Nanobody design against a Halomonas DUF2170 family protein

A valine on the loop at the end of the target chain is the landmark of this site, which also takes in a nearby helix and several strands. The target is a DUF2170 family protein from Halomonas, possibly just one domain of it. Nothing here was measured in an experiment: all structures and binding effects are computed predictions.

Target sequence: MTSITSIKNDIAEHVMWNLDLQHDCIRITNDDEIDVYLAHHGHQIIIESLLFESDAVIDSASLNDHILRTHQLLPLSSVGIKNIGGVDYYIAFGALSSTSSSQDIIHEIDVLMSNIPKFVSAYSDHIRVGEPA

Starting nanobody: QVQLQESGGGLVQPGGSLRLSCIASGRTSLIIDMGWFRQVPGKERTFVSGINFIKDSTYYVNSVKGRFTISRDRAKNTVYLQMNSLKPEDTAVYYCAAVAVQALGTYWGQGTQVTVSS

The two are predicted to dock like this:
Amino acid sequence: MTSITSIKNDIAEHVMWNLDLQHDCIRITNDDEIDVYLAHHGHQIIIESLLFESDAVIDSASLNDHILRTHQLLPLSSVGIKNIGGVDYYIAFGALSSTSSSQDIIHEIDVLMSNIPKFVSAYSDHIRVGEPA
Amino acid sequence: QVQLQESGGGLVQPGGSLRLSCIASGRTSLIIDMGWFRQVPGKERTFVSGINFIKDSTYYVNSVKGRFTISRDRAKNTVYLQMNSLKPEDTAVYYCAAVAVQALGTYWGQGTQVTVSS
Repeated sequence: MTSITSIKNDIAEHVMWNLDLQHDCIRITNDDEIDVYLAHHGHQIIIESLLFESDAVIDSASLNDHILRTHQLLPLSSVGIKNIGGVDYYIAFGALSSTSSSQDIIHEIDVLMSNIPKFVSAYSDHIRVGEPA
Repeated sequence: QVQLQESGGGLVQPGGSLRLSCIASGRTSLIIDMGWFRQVPGKERTFVSGINFIKDSTYYVNSVKGRFTISRDRAKNTVYLQMNSLKPEDTAVYYCAAVAVQALGTYWGQGTQVTVSS
């Protein structure tokens, strides 16, 4: 039986991250200004972060196939697409049981933060400011 | 947030050269790719050249290949566009652009005018 507020308080005792409680989630920011969002949905705690906007992607069909074949190679985190405010974003995320310990939650967040630049590096051949018309 | 500031534009005769600079500041460690676009009044911005910060690979629109060279100075957080053999059709406002981790959109500079005229 874990509330979002109790999760925030437990995490705050053990980390140097900036924690900002919002309506239905916690925004968690590290020293490199990487943001992760934690939410509690019934039996599940979801931890997620933006990677890049779909508009920055070239050849999305090829990228999506590559992601589906490779994202499991990094521990504890997965890659998906989420529509936010009418715009599609690639996201990295992890899911835990709502009964998970604070130590497991902190570990998941730490791994997700470290995986973000690794995911970006792995898929960077598809990320460009522009392409020839 | 990333802020971009261009410089180096000006008036030059056909066949001449200019070097554009774009200095990035703010969260520059999160930049994935940077590049240059150009815009002629009344038309949409068009891509010119880009450089991937992760692979250090460069890419160009066909009309500038062999004439323009993009490069970066990691220590100064600066991207350069060396423009040689300039033609009247290269006349435009040139914009620096960047894509970064977790950005909600493309970052843009304010532009620098390049005019190629006799």

Numbering runs sequentially along each chain rather than following an antibody scheme. At the start, the binder's CDR1, CDR2, CDR3 and framework gather around target V129 and its neighbours, while CDR3 also reaches the strands. Each step makes replacements in the parent, the best binder so far, and they are carried forward only if the result surpasses it.

1. What follows from V99Y/L104Y, both in CDR3? Predicted affinity decreases, and the parent stays. Binder V99 rests against target A56 and V129, whereas tyrosine leaves V129, spreads over F52, E53 and I127, and hydrogen-bonds to the E53 backbone. Binder Y104 adds target L50 but loses its backbone hydrogen bond to target Y89. The larger rings may fit less well despite their wider reach.

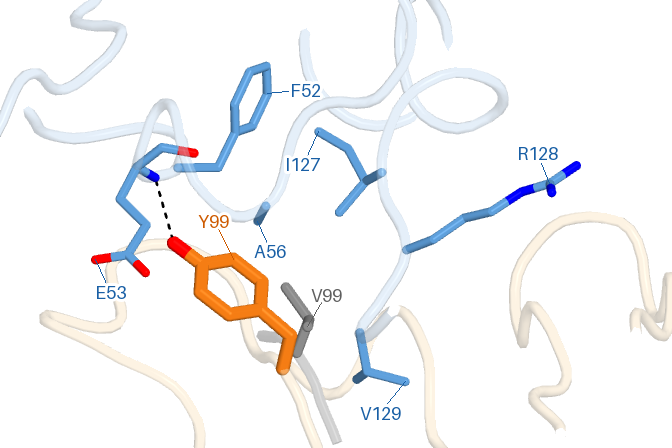
V99Y is shown with the old side chain in gray, the new one in orange and target residues, including F52, E53, A56 and V129, in blue. Here and below, any dashes link polar atoms that lie close in one sampled model; the text goes by what most predictions agree on, which may be fewer bonds.

2. How does the binder fare with L30H in CDR1 and V101I in CDR3? Predicted binding is improved, and this design becomes the parent. Binder L30 only grazes the target, but histidine hydrogen-bonds to the backbone of target D32 and lies against E33. Binder I101 keeps the valine's contact with target V120. A polar ring plausibly suits this acidic edge better than leucine, although either replacement could be responsible.

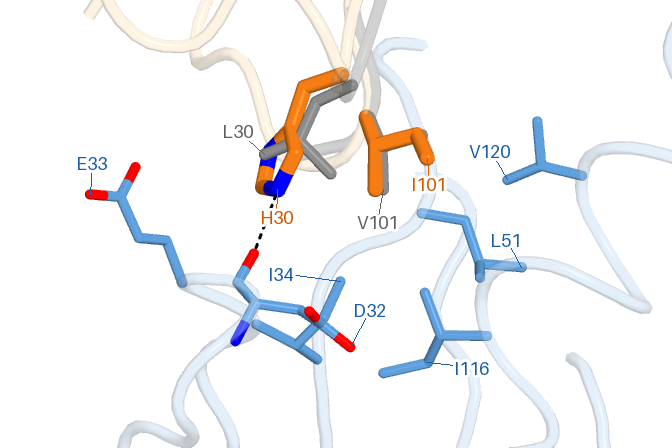
L30H and V101I are shown with target D32, E33, I34 and V120.

3. What does F53W/D56G do in CDR2? The modelled interface improves, and both replacements are carried forward. Neither position touches the target steadily, before or after. Elsewhere, binder N52 gains a hydrogen bond to target S124 and binder D33 meets target I127, while binder I54 leaves S124 and binder L104 loses its backbone bond to target Y89. The effect is presumably indirect, perhaps through the shape of CDR2.

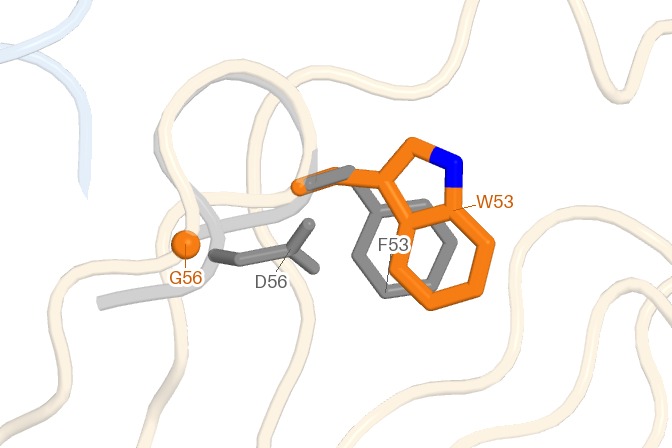
F53W and D56G are shown, with no target residue near enough to draw.

4. What is the effect of K55L/Y59I in CDR2? Predicted affinity decreases sharply. Leucine still touches target D125 but cannot form the lysine's salt bridge. Binder Y59 lies against target R128 and P132 and hydrogen-bonds to the V129 backbone, and isoleucine retains only P132. Both positions lose polar interactions, and either loss could matter.

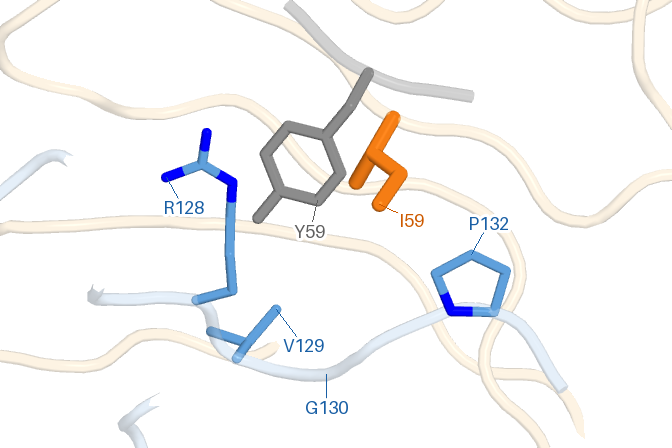
Y59I is shown with target R128, V129, G130 and P132.

5. How does I32D/D33N in CDR1 compare with the parent? Predicted binding is greatly reduced. Binder I32 covers target V120 and I127, but aspartate reaches only I127 and brings a charge to a hydrophobic patch, which is probably costly. At binder position 33, asparagine trades the aspartate's hydrogen bond to the target V129 backbone for one to the I127 backbone.

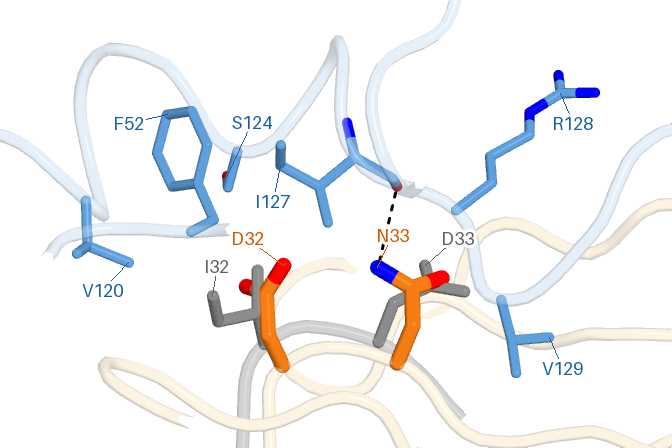
I32D and D33N are shown with target V120, I127, R128 and V129.

6. What happens with A98F/A100F in CDR3? The modelled interface deteriorates badly. Like the alanines before them, binder F98 only skims target V129 and F100 only skims target L51. Binder H30 slips off target E33, while binder R27 gains a salt bridge to target D35. These contacts do not explain so large a drop, though the bulky rings may strain the loop.

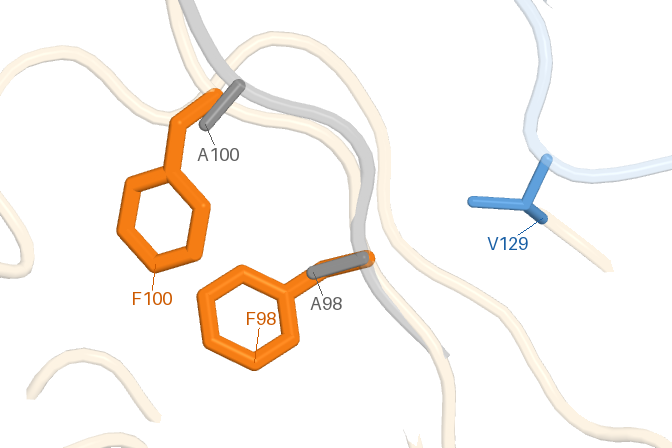
A98F and A100F are shown with target V129.

7. Where does the CDR3 pair A103T/G105L lead? There is a large decrease in predicted affinity. Binder A103 brushes target E53 and Y89, and threonine brushes only E53. Binder G105 is also near E53, but leucine finds no steady partner. So little contact changes that the cause is unclear; the loop may need glycine's backbone freedom.

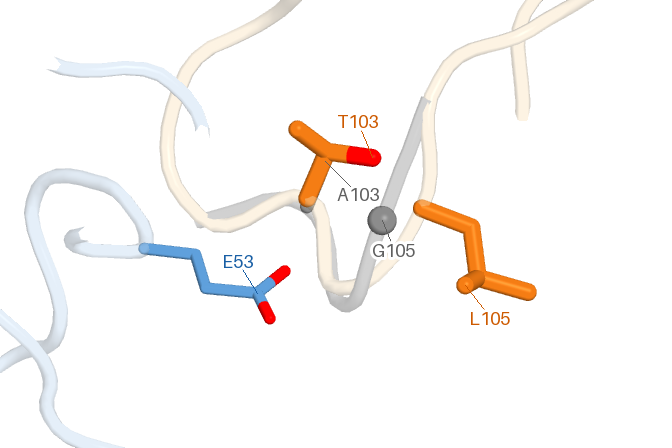
A103T and G105L are shown with target E53.

8. What comes of I32L in CDR1 with Q102D in CDR3? Predicted binding is much reduced. Binder L32 keeps target V120 and I127 and adds F52. Binder Q102 hydrogen-bonds to target S49 and the backbones of D35 and L50, and pairs its own backbone with that of L51. Aspartate loses this network and hardly reaches L50. Being shorter and lacking a side-chain donor, it is the likelier cause.

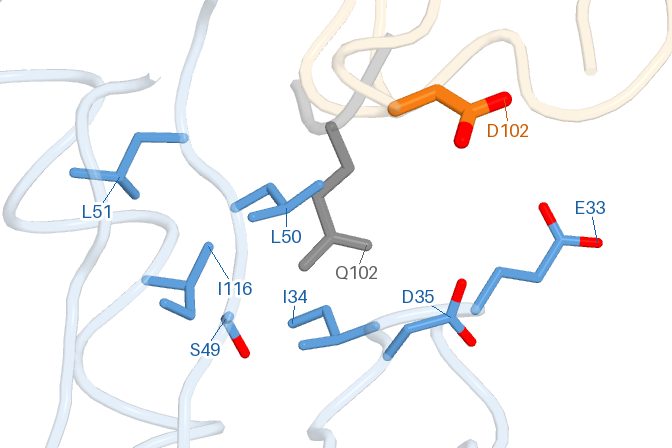
Q102D is shown with target D35, S49, L50 and L51.

9. How does the design respond to I54L in CDR2 and L104M in CDR3? Predicted binding is essentially unchanged, so the parent is kept. Binder L54 sits against target S121 as isoleucine does, and binder M104 takes over the leucine's contact with target Y89. Both positions appear to tolerate a hydrophobic side chain of similar size.

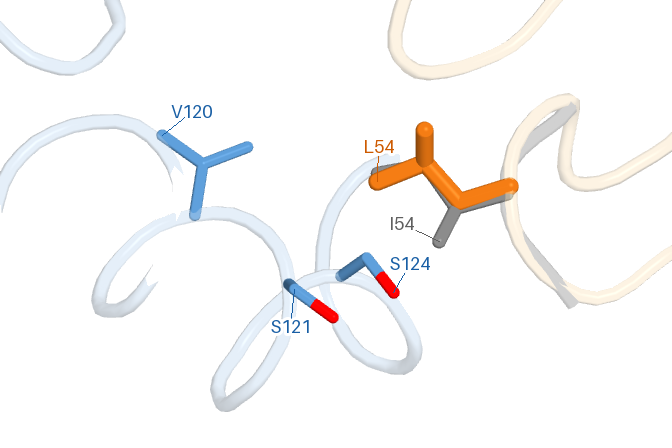
I54L is shown with target V120, S121 and S124.

10. What does D33N/G35P do in CDR1? The modelled interface deteriorates. Binder N33 again bonds to the backbone of target I127 instead of V129, and here it also leaves R128. Proline, like glycine, scarcely meets V129. Binder F37 and Y59 lose their own links to target V129, and new hydrogen bonds from binder S57 and Y59 to target D125 evidently do not compensate.

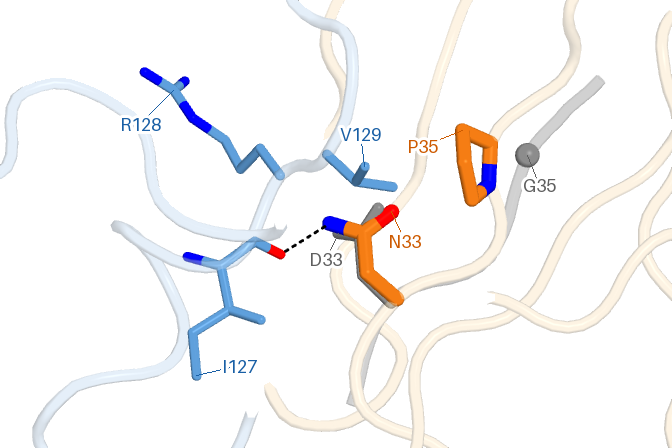
D33N and G35P are shown with target I127, R128 and V129.

11. What is the result of D33N/M34P, also in CDR1? Predicted affinity decreases. Binder N33 stays against target I127 and R128 but makes the same hydrogen-bond switch, and position 34 remains at the fringe of target V129. Binder F47 and Y59 come away from target P132. Asparagine can donate a hydrogen bond where aspartate only accepts, which may explain the switch, but the proline could also contribute to the decline.

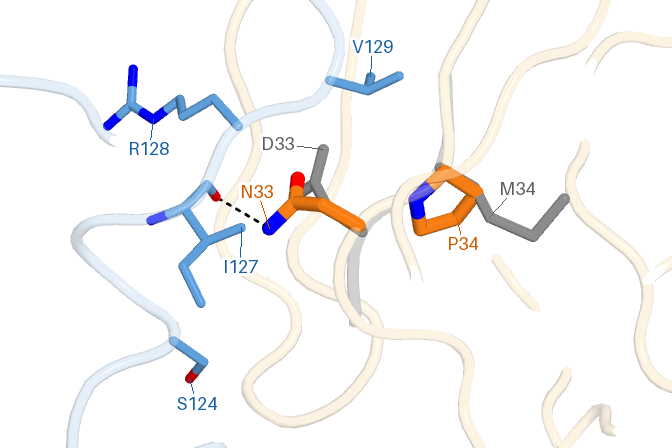
D33N and M34P are shown with target S124, I127, R128 and V129.

12. How does I54L in CDR2 fare alongside A97L in CDR3? Predicted binding is strongly reduced. Binder L54 keeps target S121 and binder L97 keeps target V129, but framework F37 shifts from V129 to G130, and binder N52 loses its bond to the target S124 backbone. Since I54L is tolerated in step 9, crowding by L97 is the more plausible explanation.

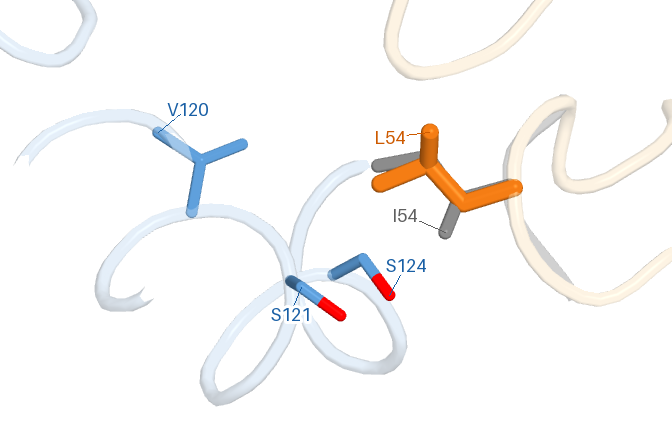
I54L is shown with target V120, S121 and S124.

13. What follows from I101V/Q102I in CDR3? Predicted affinity decreases steeply. Binder V101, the starting residue, keeps target V120 and also meets L51. Binder I102 touches target L50 but retains none of the glutamine's hydrogen bonds. Together with step 8, this suggests that the target strands call for a long, neutral side chain able to donate and accept.

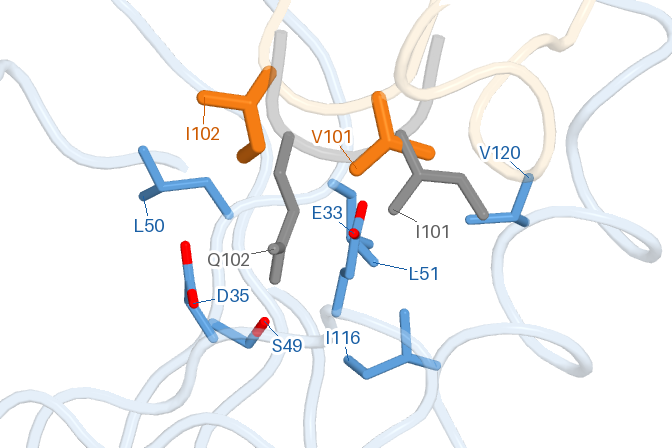
I101V and Q102I are shown with target D35, S49, L50, L51 and V120.

14. What is the effect of G35R in CDR1 with I54K in CDR2? The modelled interface deteriorates severely, and the binder can no longer be placed with confidence. In the parent, binder G35 lies just off target V129 and binder I54 rests on target S121. Arginine may be too large for the space beside V129, but the new contacts are too uncertain to interpret.

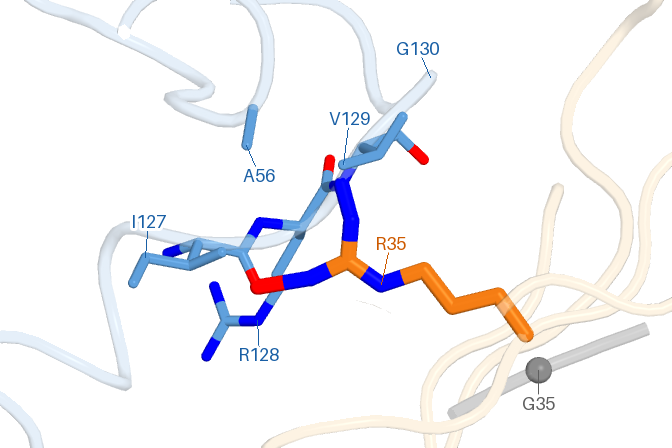
G35R is shown with target A56, I127, R128, V129 and G130.

15. What happens with R27F in CDR1 and L104M in CDR3? Predicted affinity holds about level, and the parent remains. Binder R27 forms a salt bridge with target E33 but also sits near the like charge of the target's own R27. Phenylalanine keeps contact with E33 while removing both attraction and repulsion, which may cancel out. Binder M104 now only brushes target E53 and Y89.

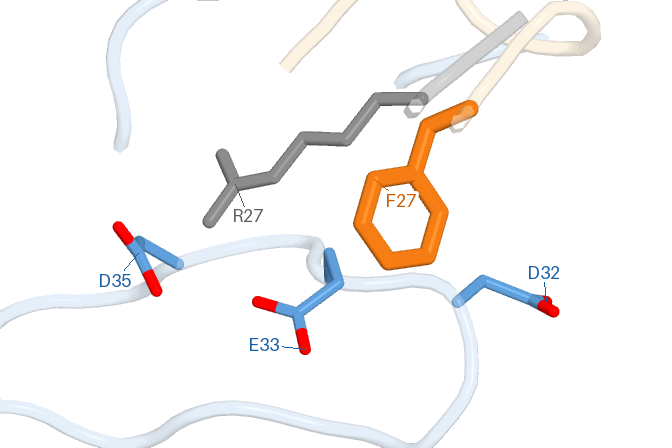
R27F is shown with target D32, E33 and D35.

16. How does I54V/Y59L in CDR2 compare with the parent? A large reduction in binding is predicted. The shorter binder V54 hardly reaches target S121. Binder L59 gives up all the tyrosine's contacts and merely grazes target I58. Framework F47 also loses target G130, E131 and P132, suggesting that the tyrosine helps hold the target's tail in place.

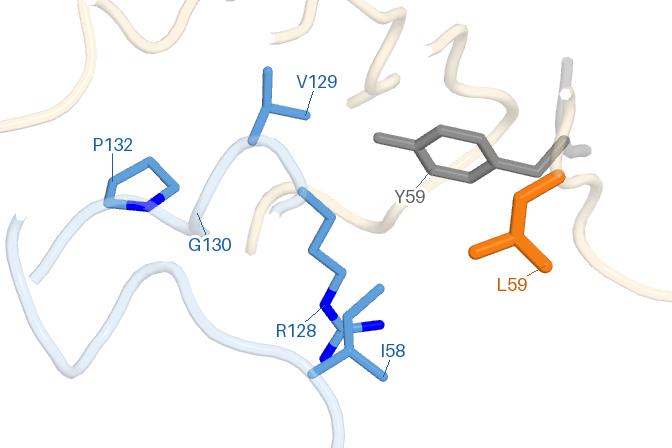
Y59L is shown with target I58, R128, V129, G130 and P132.

17. What comes of I32Y in CDR1 with V99Q in CDR3? The modelled interface deteriorates markedly. Binder Y32 keeps target V120 and I127, while binder Q99 leaves target A56 and hydrogen-bonds to the V129 backbone. Binder H30 loses target E33, and binder N52 loses its bond to the target S124 backbone. The larger side chains may nudge the binder out of position, despite new framework contacts with target A133.

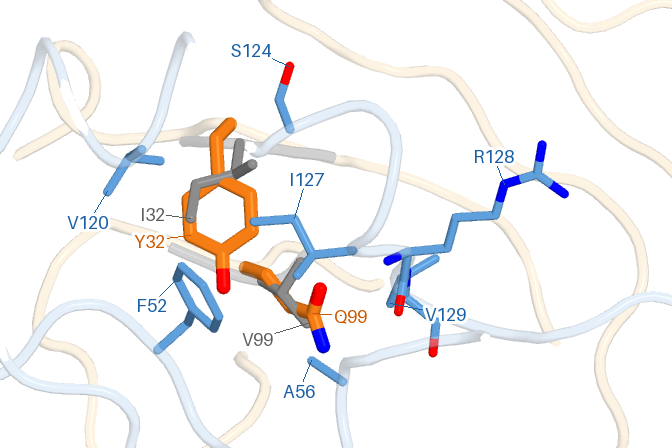
I32Y and V99Q are shown with target A56, V120, I127 and V129.

18. Where does K55L/Y59R in CDR2 lead? Predicted affinity decreases substantially. Binder L55 again lacks the salt bridge to target D125. Binder R59 gains one with target E131, but it lies against the positive R128 and loses both P132 and the V129 backbone bond. Like-charge repulsion may add to the cost of losing the tyrosine, although K55L could share the responsibility.

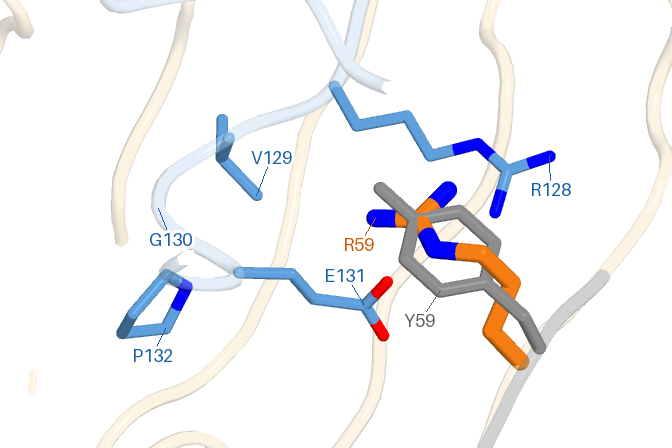
Y59R is shown with target R128, V129, E131 and P132.

The best design overall comes from step 3 and carries L30H/F53W/D56G/V101I. Its interface is modelled with confidence, and its predicted binding is greatly improved over the start.

Final nanobody: QVQLQESGGGLVQPGGSLRLSCIASGRTSHIIDMGWFRQVPGKERTFVSGINWIKGSTYYVNSVKGRFTISRDRAKNTVYLQMNSLKPEDTAVYYCAAVAIQALGTYWGQGTQVTVSS

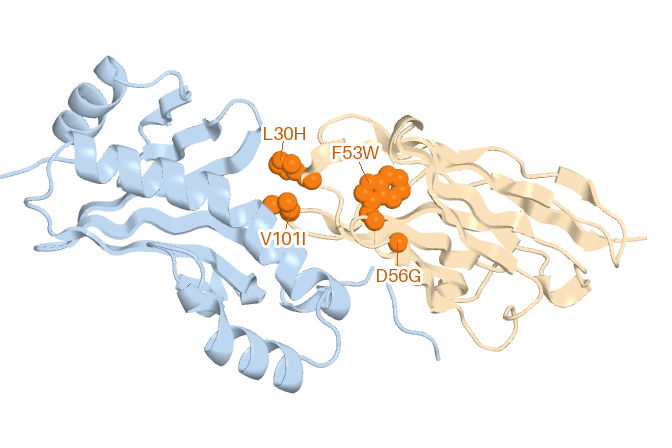
The whole final complex is shown with the target in pale blue, the binder in pale orange and the side chains that differ from the start as orange spheres.

Because the replacements come in pairs, preferences at single positions are inferences. The predictions favor a binder that encloses target V129 with compact A97 and V99 and aromatic F37, while its D33 and Y59 hydrogen-bond to the V129 backbone and its F47 supports the tail beyond. On the target strands, they favor the amide of binder Q102. Along the target helix, they favor aliphatic I32 and I101 against V120, polar N52 at S124, isoleucine or leucine at binder position 54, and positive K55 opposite D125. Binder H30 suits the acidic edge at target D32 and E33, and W53/G56 appears to help indirectly. Binder positions 27 and 104 seem more forgiving.

The predictions argue against added bulk at binder positions 35, 97 to 100, 103 and 105, proline in the middle of this CDR1 stretch at 34 or 35, and charge against the V120 patch. They also disfavor giving up the hydrogen bonds of binder D33, Y59 or Q102, even when new contacts appear elsewhere.